# Fitting an antibody to the loops and helices of a bacterial thioesterase

This site on a bacterial thioesterase posed a mixed chemical problem. Aromatic rings and small hydrophobic side chains lay beside acidic residues and glycine-rich loops, where much of the available surface was bare backbone. A binder had to cover the greasy parts while finding partners for the polar ones.

Target sequence: MKSPFTAPYTVTIADINYGGHLGNDRALLIFQEARIRFLENFGFSEADIGEGKGLVVVEAGCRYLREVFLHDELEVRVVLGEVAGKKATLEYVVIRKGDGQEVVTGFTAILAFDYGLRKVASLPEAFLAINRGSR

Starting antibody Fv: VH: QVQLQQSGPELVRPGVSVKISCKGSGYTNTNNWVHWVKQSHAESLEWIGVIFPIINYKNYNQKFKDKATMTVDISSSTAYLELARLTSEDSAIYYCARREGSETPFAYWGQGTLVTVSS VL: DIVMTQTPKFLLVSAGDKVTITCKASQSSSNGHTWYQQKPGQSPKLLIYYASKRHTGVPDRFTGSGYGTDFTFTISTVQAEDLAVYFCQQGSVTRSTFGGGTKVEIK

All structures and binding effects described here came from computation, not experiment. H: and L: mark the antibody's heavy and light chains, each numbered sequentially, and residues without a prefix belong to the target. Each trial was compared with the reference, the best design up to that point.

At the start, the heavy chain covered Phe42, Phe44 and the helix bearing Glu125, Ala126 and Ala129. The light chain lay along the loop from Ala47 to Gly52 and reached Tyr115.

## Trial 1: L:Thr94Asp

L:Thr94Asp, in CDR-L3, was predicted to strengthen binding and was carried forward. Threonine had packed against Gly50 and hydrogen-bonded to the Glu51 backbone. Aspartate kept both contacts and added packing on Glu51. It also brought two negative charges close together, so the closer fit may have outweighed some repulsion.

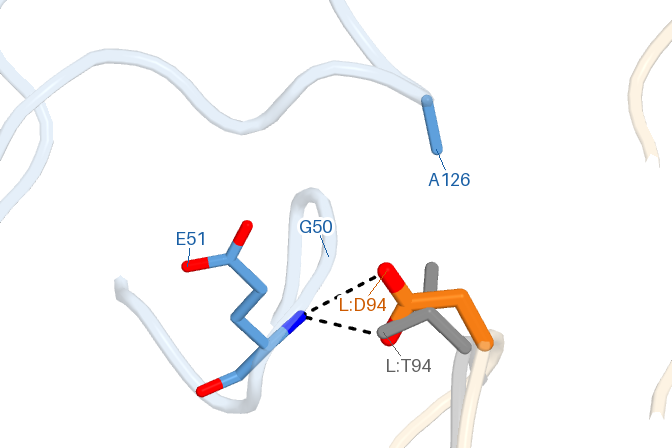
L:Thr94Asp beside Gly50, Glu51 and Ala126, with the old side chain gray, the new one orange and target residues blue. Here and below, any dashes link polar atoms that lie close in one sampled model; the text counts only contacts that most of the models share.

## Trial 2: H:Ala107Gln

H:Ala107Gln was predicted to be harmless but no help, and the reference stayed. Neither side chain at this CDR-H3 position made lasting contact with the target, although H:Trp33 picked up packing on Gly43.

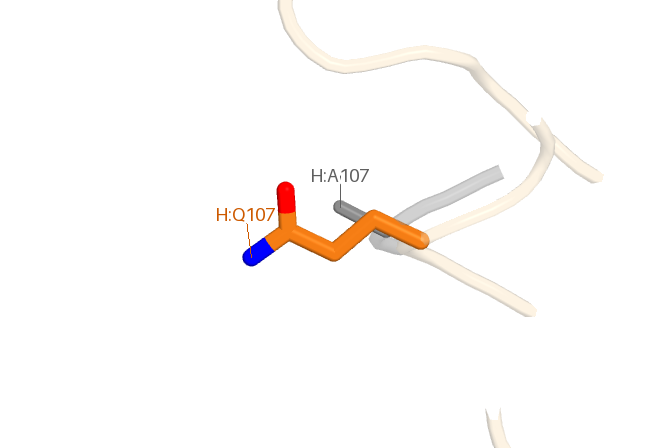
H:Ala107Gln, with no target residue near enough to draw.

## Trial 3: H:Phe52Asp + H:Tyr57His + H:Ser102Thr + L:Asp94Thr

Together these swaps made a far poorer predicted binder, which could not be placed reliably on the target. In the reference, H:Phe52 rested on Phe42, H:Tyr57 on Glu125 and Ala126, and H:Ser102 on Phe44. Putting a charge against Phe42 was a plausible cost, as was undoing the first swap, but no single cause could be separated.

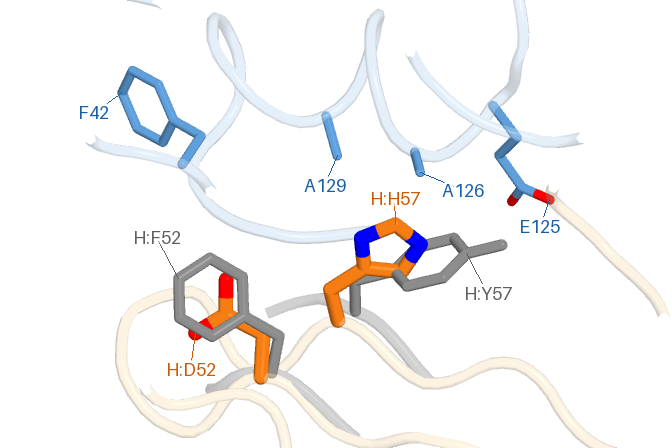
H:Tyr57His and H:Phe52Asp laid onto the earlier design's pose, near Phe42, Glu125, Ala126 and Ala129.

## Trial 4: H:Tyr57Leu

On its own, H:Tyr57Leu was predicted to weaken binding. The CDR-H2 tyrosine had spanned Glu125 and Ala126, whereas leucine reached only Ala126. A broad ring probably covered this helix better than a shorter, branched side chain.

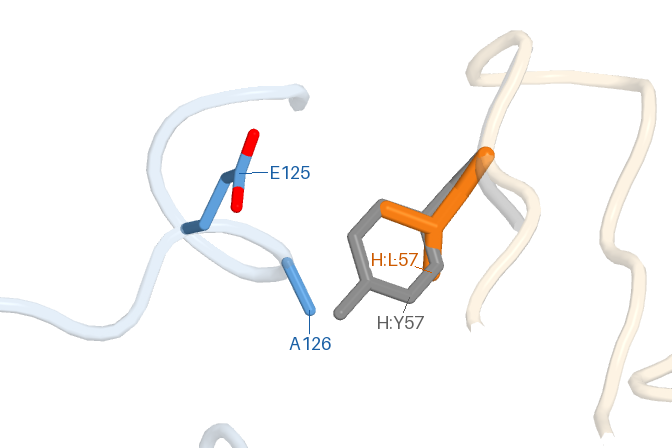
H:Tyr57Leu next to Glu125 and Ala126.

## Trial 5: L:Ser28Tyr

Predicted binding was essentially unchanged by L:Ser28Tyr, which was not kept. The CDR-L1 serine had only grazed Gly116. Tyrosine packed against it, and H:Ser102 gained contact with Gly43, but the extra contact brought no clear benefit.

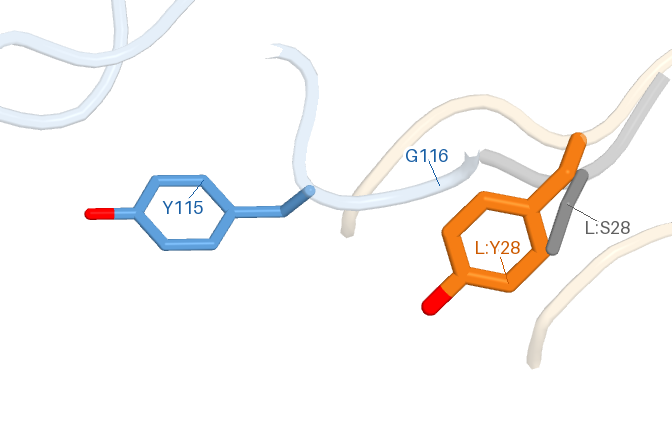
L:Ser28Tyr near Tyr115 and Gly116.

## Trial 6: H:Phe52Tyr + H:Ile55Val + H:Tyr57Thr + L:Ser28Thr

This combination was predicted to be very harmful. H:Tyr52 stayed on Phe42 and added hydrogen bonds to the backbone of Asn41 and Phe42, while L:Thr28 packed on Gly116. However, H:Val55 kept Ala129 but traded Phe42 for Gly133, and H:Thr57 lost Glu125. Shrinking these two CDR-H2 side chains may have cost more than the new bonds repaid.

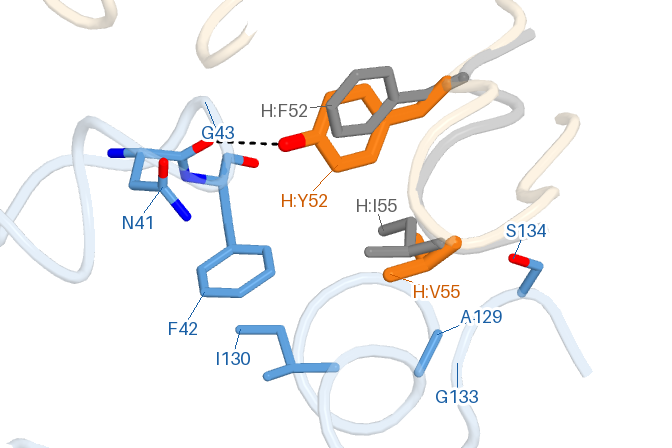
H:Ile55Val and H:Phe52Tyr among target residues including Asn41, Phe42, Ala129 and Gly133.

## Trial 7: H:Asn56Gly + L:Ser30Ile

The pair was predicted to be about neutral, leaving the reference in place. H:Asn56 had rested on Ser134, whereas glycine only brushed Arg132. L:Ile30 replaced serine's hydrogen bond to the Gly52 backbone with packing on Tyr115, and L:Ser92 lost its packing on Glu51. Gains and losses may have cancelled.

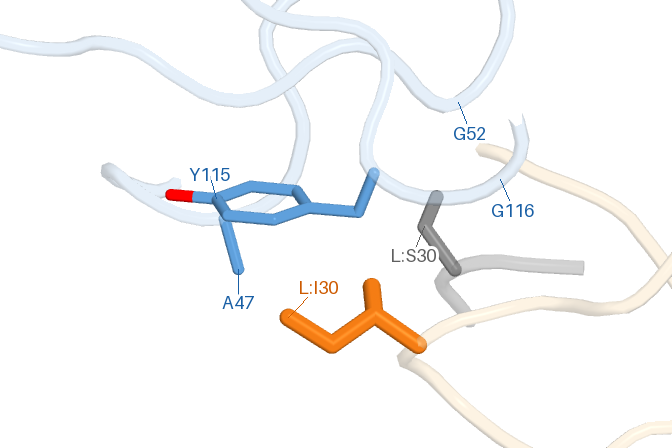
L:Ser30Ile with Ala47, Gly52, Tyr115 and Gly116.

## Trial 8: H:Ile54Gln + L:Gly32Met

These two swaps gave a better predicted binder, which became the reference. Their own contacts did not explain why: H:Gln54 skimmed Gly133 as isoleucine had, and neither residue at L:32 touched the target steadily. Elsewhere, H:Asn31 and H:Ser102 gained packing on Gly43 and L:Asp94 lost its packing on Glu51, suggesting a small shift in fit.

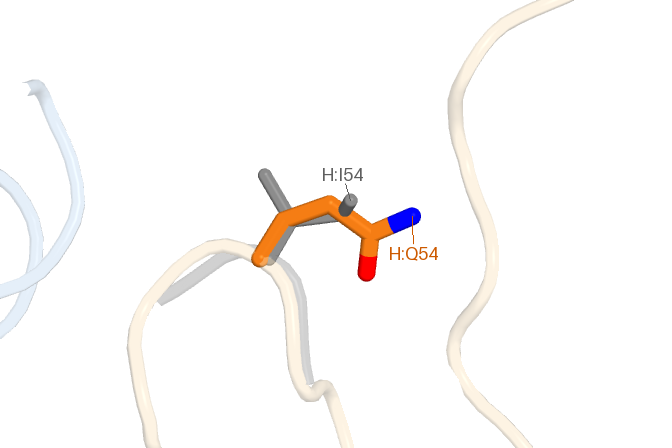
H:Ile54Gln, with no target residue close enough to be shown.

## Trial 9: H:Asn56Asp + H:Lys58Thr + H:Glu103His + L:Ser29Arg

This set was predicted to be helpful, and all four swaps were carried forward. Their direct contacts were faint. H:Asp56 brushed Gly133 and Arg135 instead of Arg132. Of the three positions that had lacked steady contact, H:His103 now grazed Ser45, L:Arg29 grazed Glu51 and Gly116, and H:Thr58 stayed clear.

Removing an acid and adding an arginine may have suited the acidic loop. In addition, H:Ser102 and L:Ser28 gained hydrogen bonds to the backbone of Gly43 and Gly116, respectively, while some packing on Gly43 was lost. No one swap could be credited.

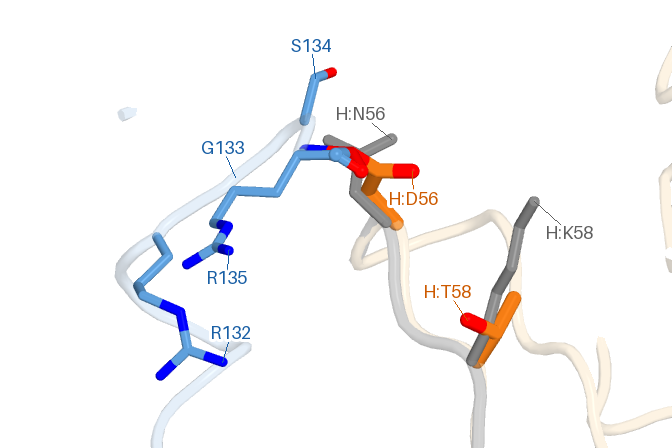
H:Asn56Asp and H:Lys58Thr near Arg132, Gly133, Ser134 and Arg135.

## Trial 10: H:Ile55Gln + L:Asp94Asn

Predicted binding weakened sharply with this pair. H:Gln55 kept isoleucine's contacts with Phe42 and Ala129, reached Ile130, and hydrogen-bonded to Arg132 and Gly133. L:Asn94 removed the like-charge pairing and kept the backbone bond, but packed on Ala126 instead of Glu51. Meanwhile H:Gln54 and L:Met32 lost the packing on Phe42 and Asp48, respectively, that they had acquired in the reference. Burying a polar amide in a hydrophobic patch may have been costly, though neither swap was tested alone.

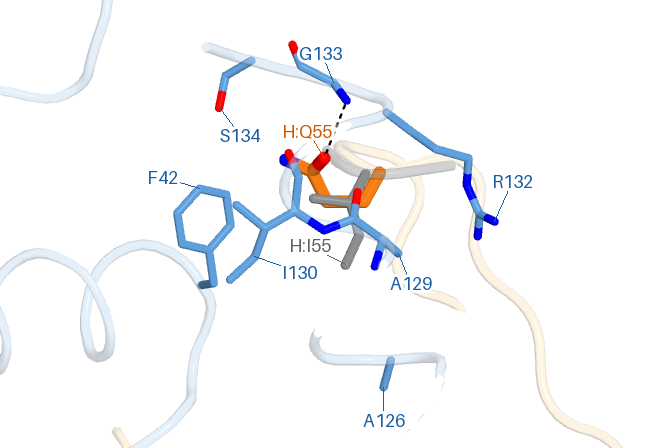
H:Ile55Gln amid target residues including Phe42, Ala129, Ile130, Arg132 and Gly133.

## Trial 11: L:Asp94Tyr

L:Asp94Tyr produced a much poorer predicted binder, with no dependable bound arrangement. Aspartate had fitted against Gly50 and Glu51, and a large ring probably could not be accommodated so close to that backbone.

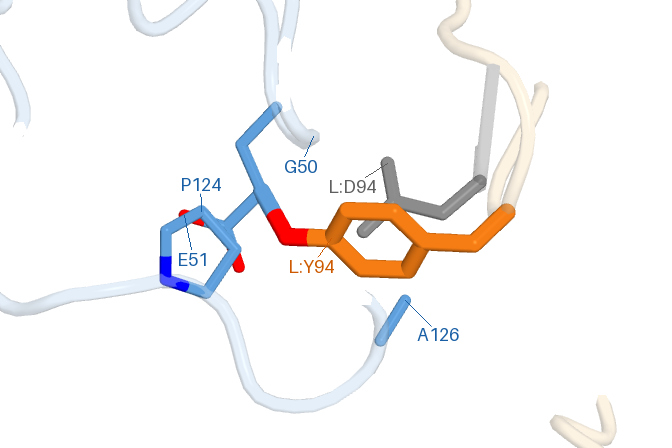
L:Asp94Tyr with Gly50, Glu51, Pro124 and Ala126.

## Trial 12: H:Tyr57Gln

H:Tyr57Gln was predicted to weaken binding greatly. Like leucine and threonine before it, glutamine held Ala126 but lost Glu125. New contacts elsewhere, including H:Trp33 on Ala126 and a hydrogen bond from L:Ser92 to Asp48, did not compensate. The ring's broad surface again appeared to matter.

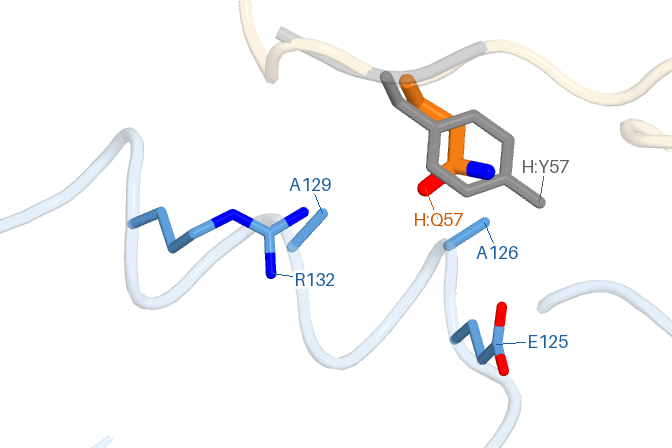
H:Tyr57Gln beside Glu125, Ala126, Ala129 and Arg132.

## Trial 13: H:Ile55Leu + H:Ser102Asp + L:Val93Ser + L:Arg95Lys

The four swaps were predicted to be severely harmful. H:Leu55 extended its packing to Phe44 and Ile130, but the other positions gave up contacts. H:Asp102 lost serine's hold on Gly43 and Phe44 and sat near the like-charged Glu40. L:Ser93 kept a backbone bond to Asp48 without valine's packing on Phe44 and Asp48, and L:Lys95 no longer reached Glu51. The reference's salt bridge between H:Arg99 and Asp48 also disappeared. Any of these losses could have contributed.

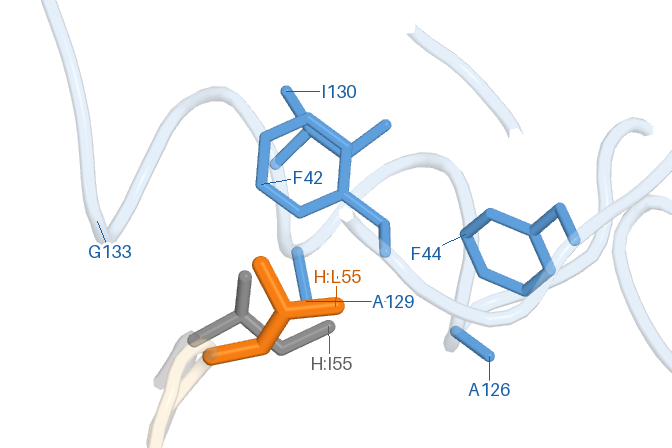
H:Ile55Leu among target residues including Phe42, Phe44, Ala129 and Ile130.

## Trial 14: L:Ser92Lys

A far poorer predicted binder resulted from L:Ser92Lys. The CDR-L3 serine had packed on Gly50 and hydrogen-bonded to the backbone of Glu51 and Gly52. Lysine merely leaned on the latter two, forming no salt bridge, and the one between H:Arg99 and Asp48 was lost. A small hydroxyl seemed to suit this loop better than a complementary charge.

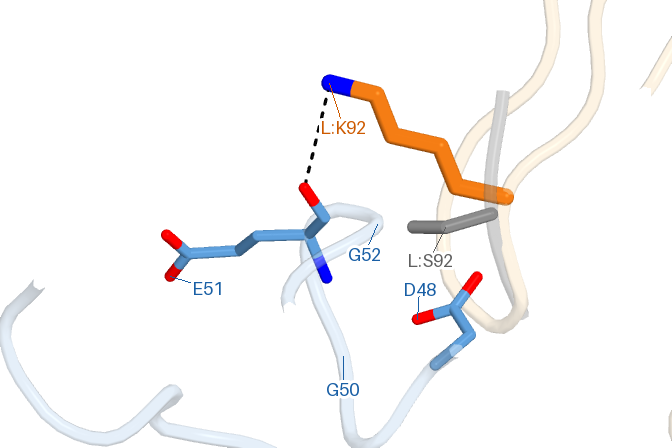
L:Ser92Lys at Asp48, Gly50, Glu51 and Gly52.

## Trial 15: L:Ser92Arg

L:Ser92Arg was also predicted to be very harmful. Arginine likewise packed on Glu51 and Gly52 without serine's hydrogen bonds, while L:Ser28 came away from Gly116. Both long side chains probably disturbed the close fit, and each cost H:Gln54 its contact with Phe42.

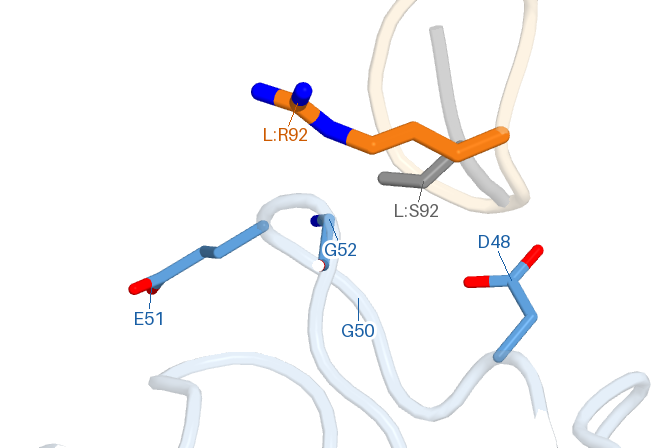
L:Ser92Arg at Asp48, Gly50, Glu51 and Gly52.

## Trial 16: H:Asn29Tyr + H:Asp56Pro + H:Arg99Ser + L:Arg29Lys

This group was predicted to weaken binding substantially. H:29 remained out of contact, H:Pro56 lost aspartate's faint contacts, and L:Lys29 only brushed the target, as arginine had. The clearest changes were in CDR-H3, where H:Ser99 could not replace the salt bridge to Asp48 and H:Ser102 lost both backbone hydrogen bonds. These were likely contributors, although the swaps were not separated.

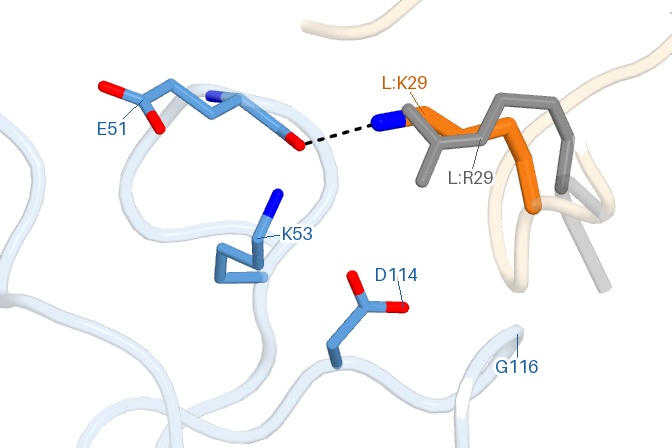
L:Arg29Lys near Glu51, Lys53, Asp114 and Gly116.

## Trial 17: H:Asp56Ser + H:Tyr57Phe + H:Ser102Trp + L:Ser28Gly

The resulting variant was a poorer predicted binder. H:Phe57 preserved packing on Glu125 and Ala126, and H:Ser56 only grazed Arg132. H:Trp102 hydrogen-bonded to Glu40 and packed on Glu40 and Ser45, but gave up serine's contacts with Gly43 and Phe44. L:Gly28 lost the hydrogen bond to Gly116. Losing the backbone bonds of both serines offered a plausible explanation.

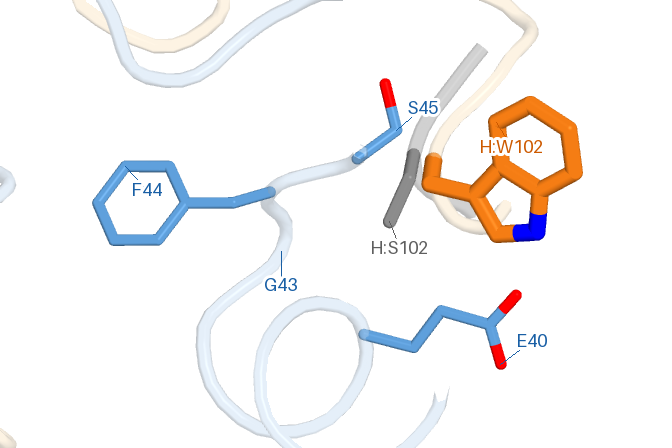
H:Ser102Trp with Glu40, Gly43, Phe44 and Ser45.

## The final design and what this target wants

The best design was the reference from trial 9, carrying H:Ile54Gln + H:Asn56Asp + H:Lys58Thr + H:Glu103His + L:Ser29Arg + L:Gly32Met + L:Thr94Asp. It was a far better predicted binder than the start, with a confidently modelled interface.

Final sequence: VH: QVQLQQSGPELVRPGVSVKISCKGSGYTNTNNWVHWVKQSHAESLEWIGVIFPQIDYTNYNQKFKDKATMTVDISSSTAYLELARLTSEDSAIYYCARREGSHTPFAYWGQGTLVTVSS VL: DIVMTQTPKFLLVSAGDKVTITCKASQSRSNMHTWYQQKPGQSPKLLIYYASKRHTGVPDRFTGSGYGTDFTFTISTVQAEDLAVYFCQQGSVDRSTFGGGTKVEIK

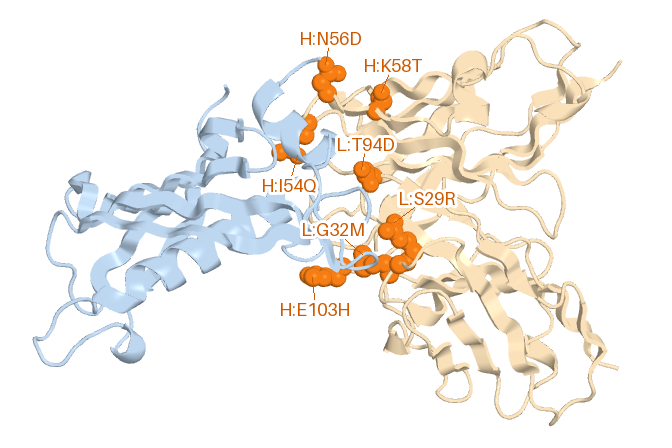
The whole final complex, with the target pale blue, the binder pale orange and side chains that differ from the start as orange spheres.

The predictions favored hydrophobic cover for Phe42, Phe44 and Ala129, supplied by H:Trp33, H:Phe52, H:Ile55 and L:Val93, with H:Gln54 alongside. At H:57 they favored an aromatic ring spanning Glu125 and Ala126.

Against exposed backbone, they favored small polar side chains: L:Ser92 and L:Asp94 along Gly50 to Gly52 and, on less direct evidence, H:Ser102 at Gly43 and Phe44 and L:Ser28 at Gly116. Arginines met the acids, with H:Arg99 bridging to Asp48 and L:Arg95 resting on Glu51.

The clearest things to avoid were long basic side chains at L:92, a bulky ring at L:94 and loss of the ring at H:57. Neither extra contacts nor opposite charges reliably improved predicted binding when they displaced a close fit to the target's backbone.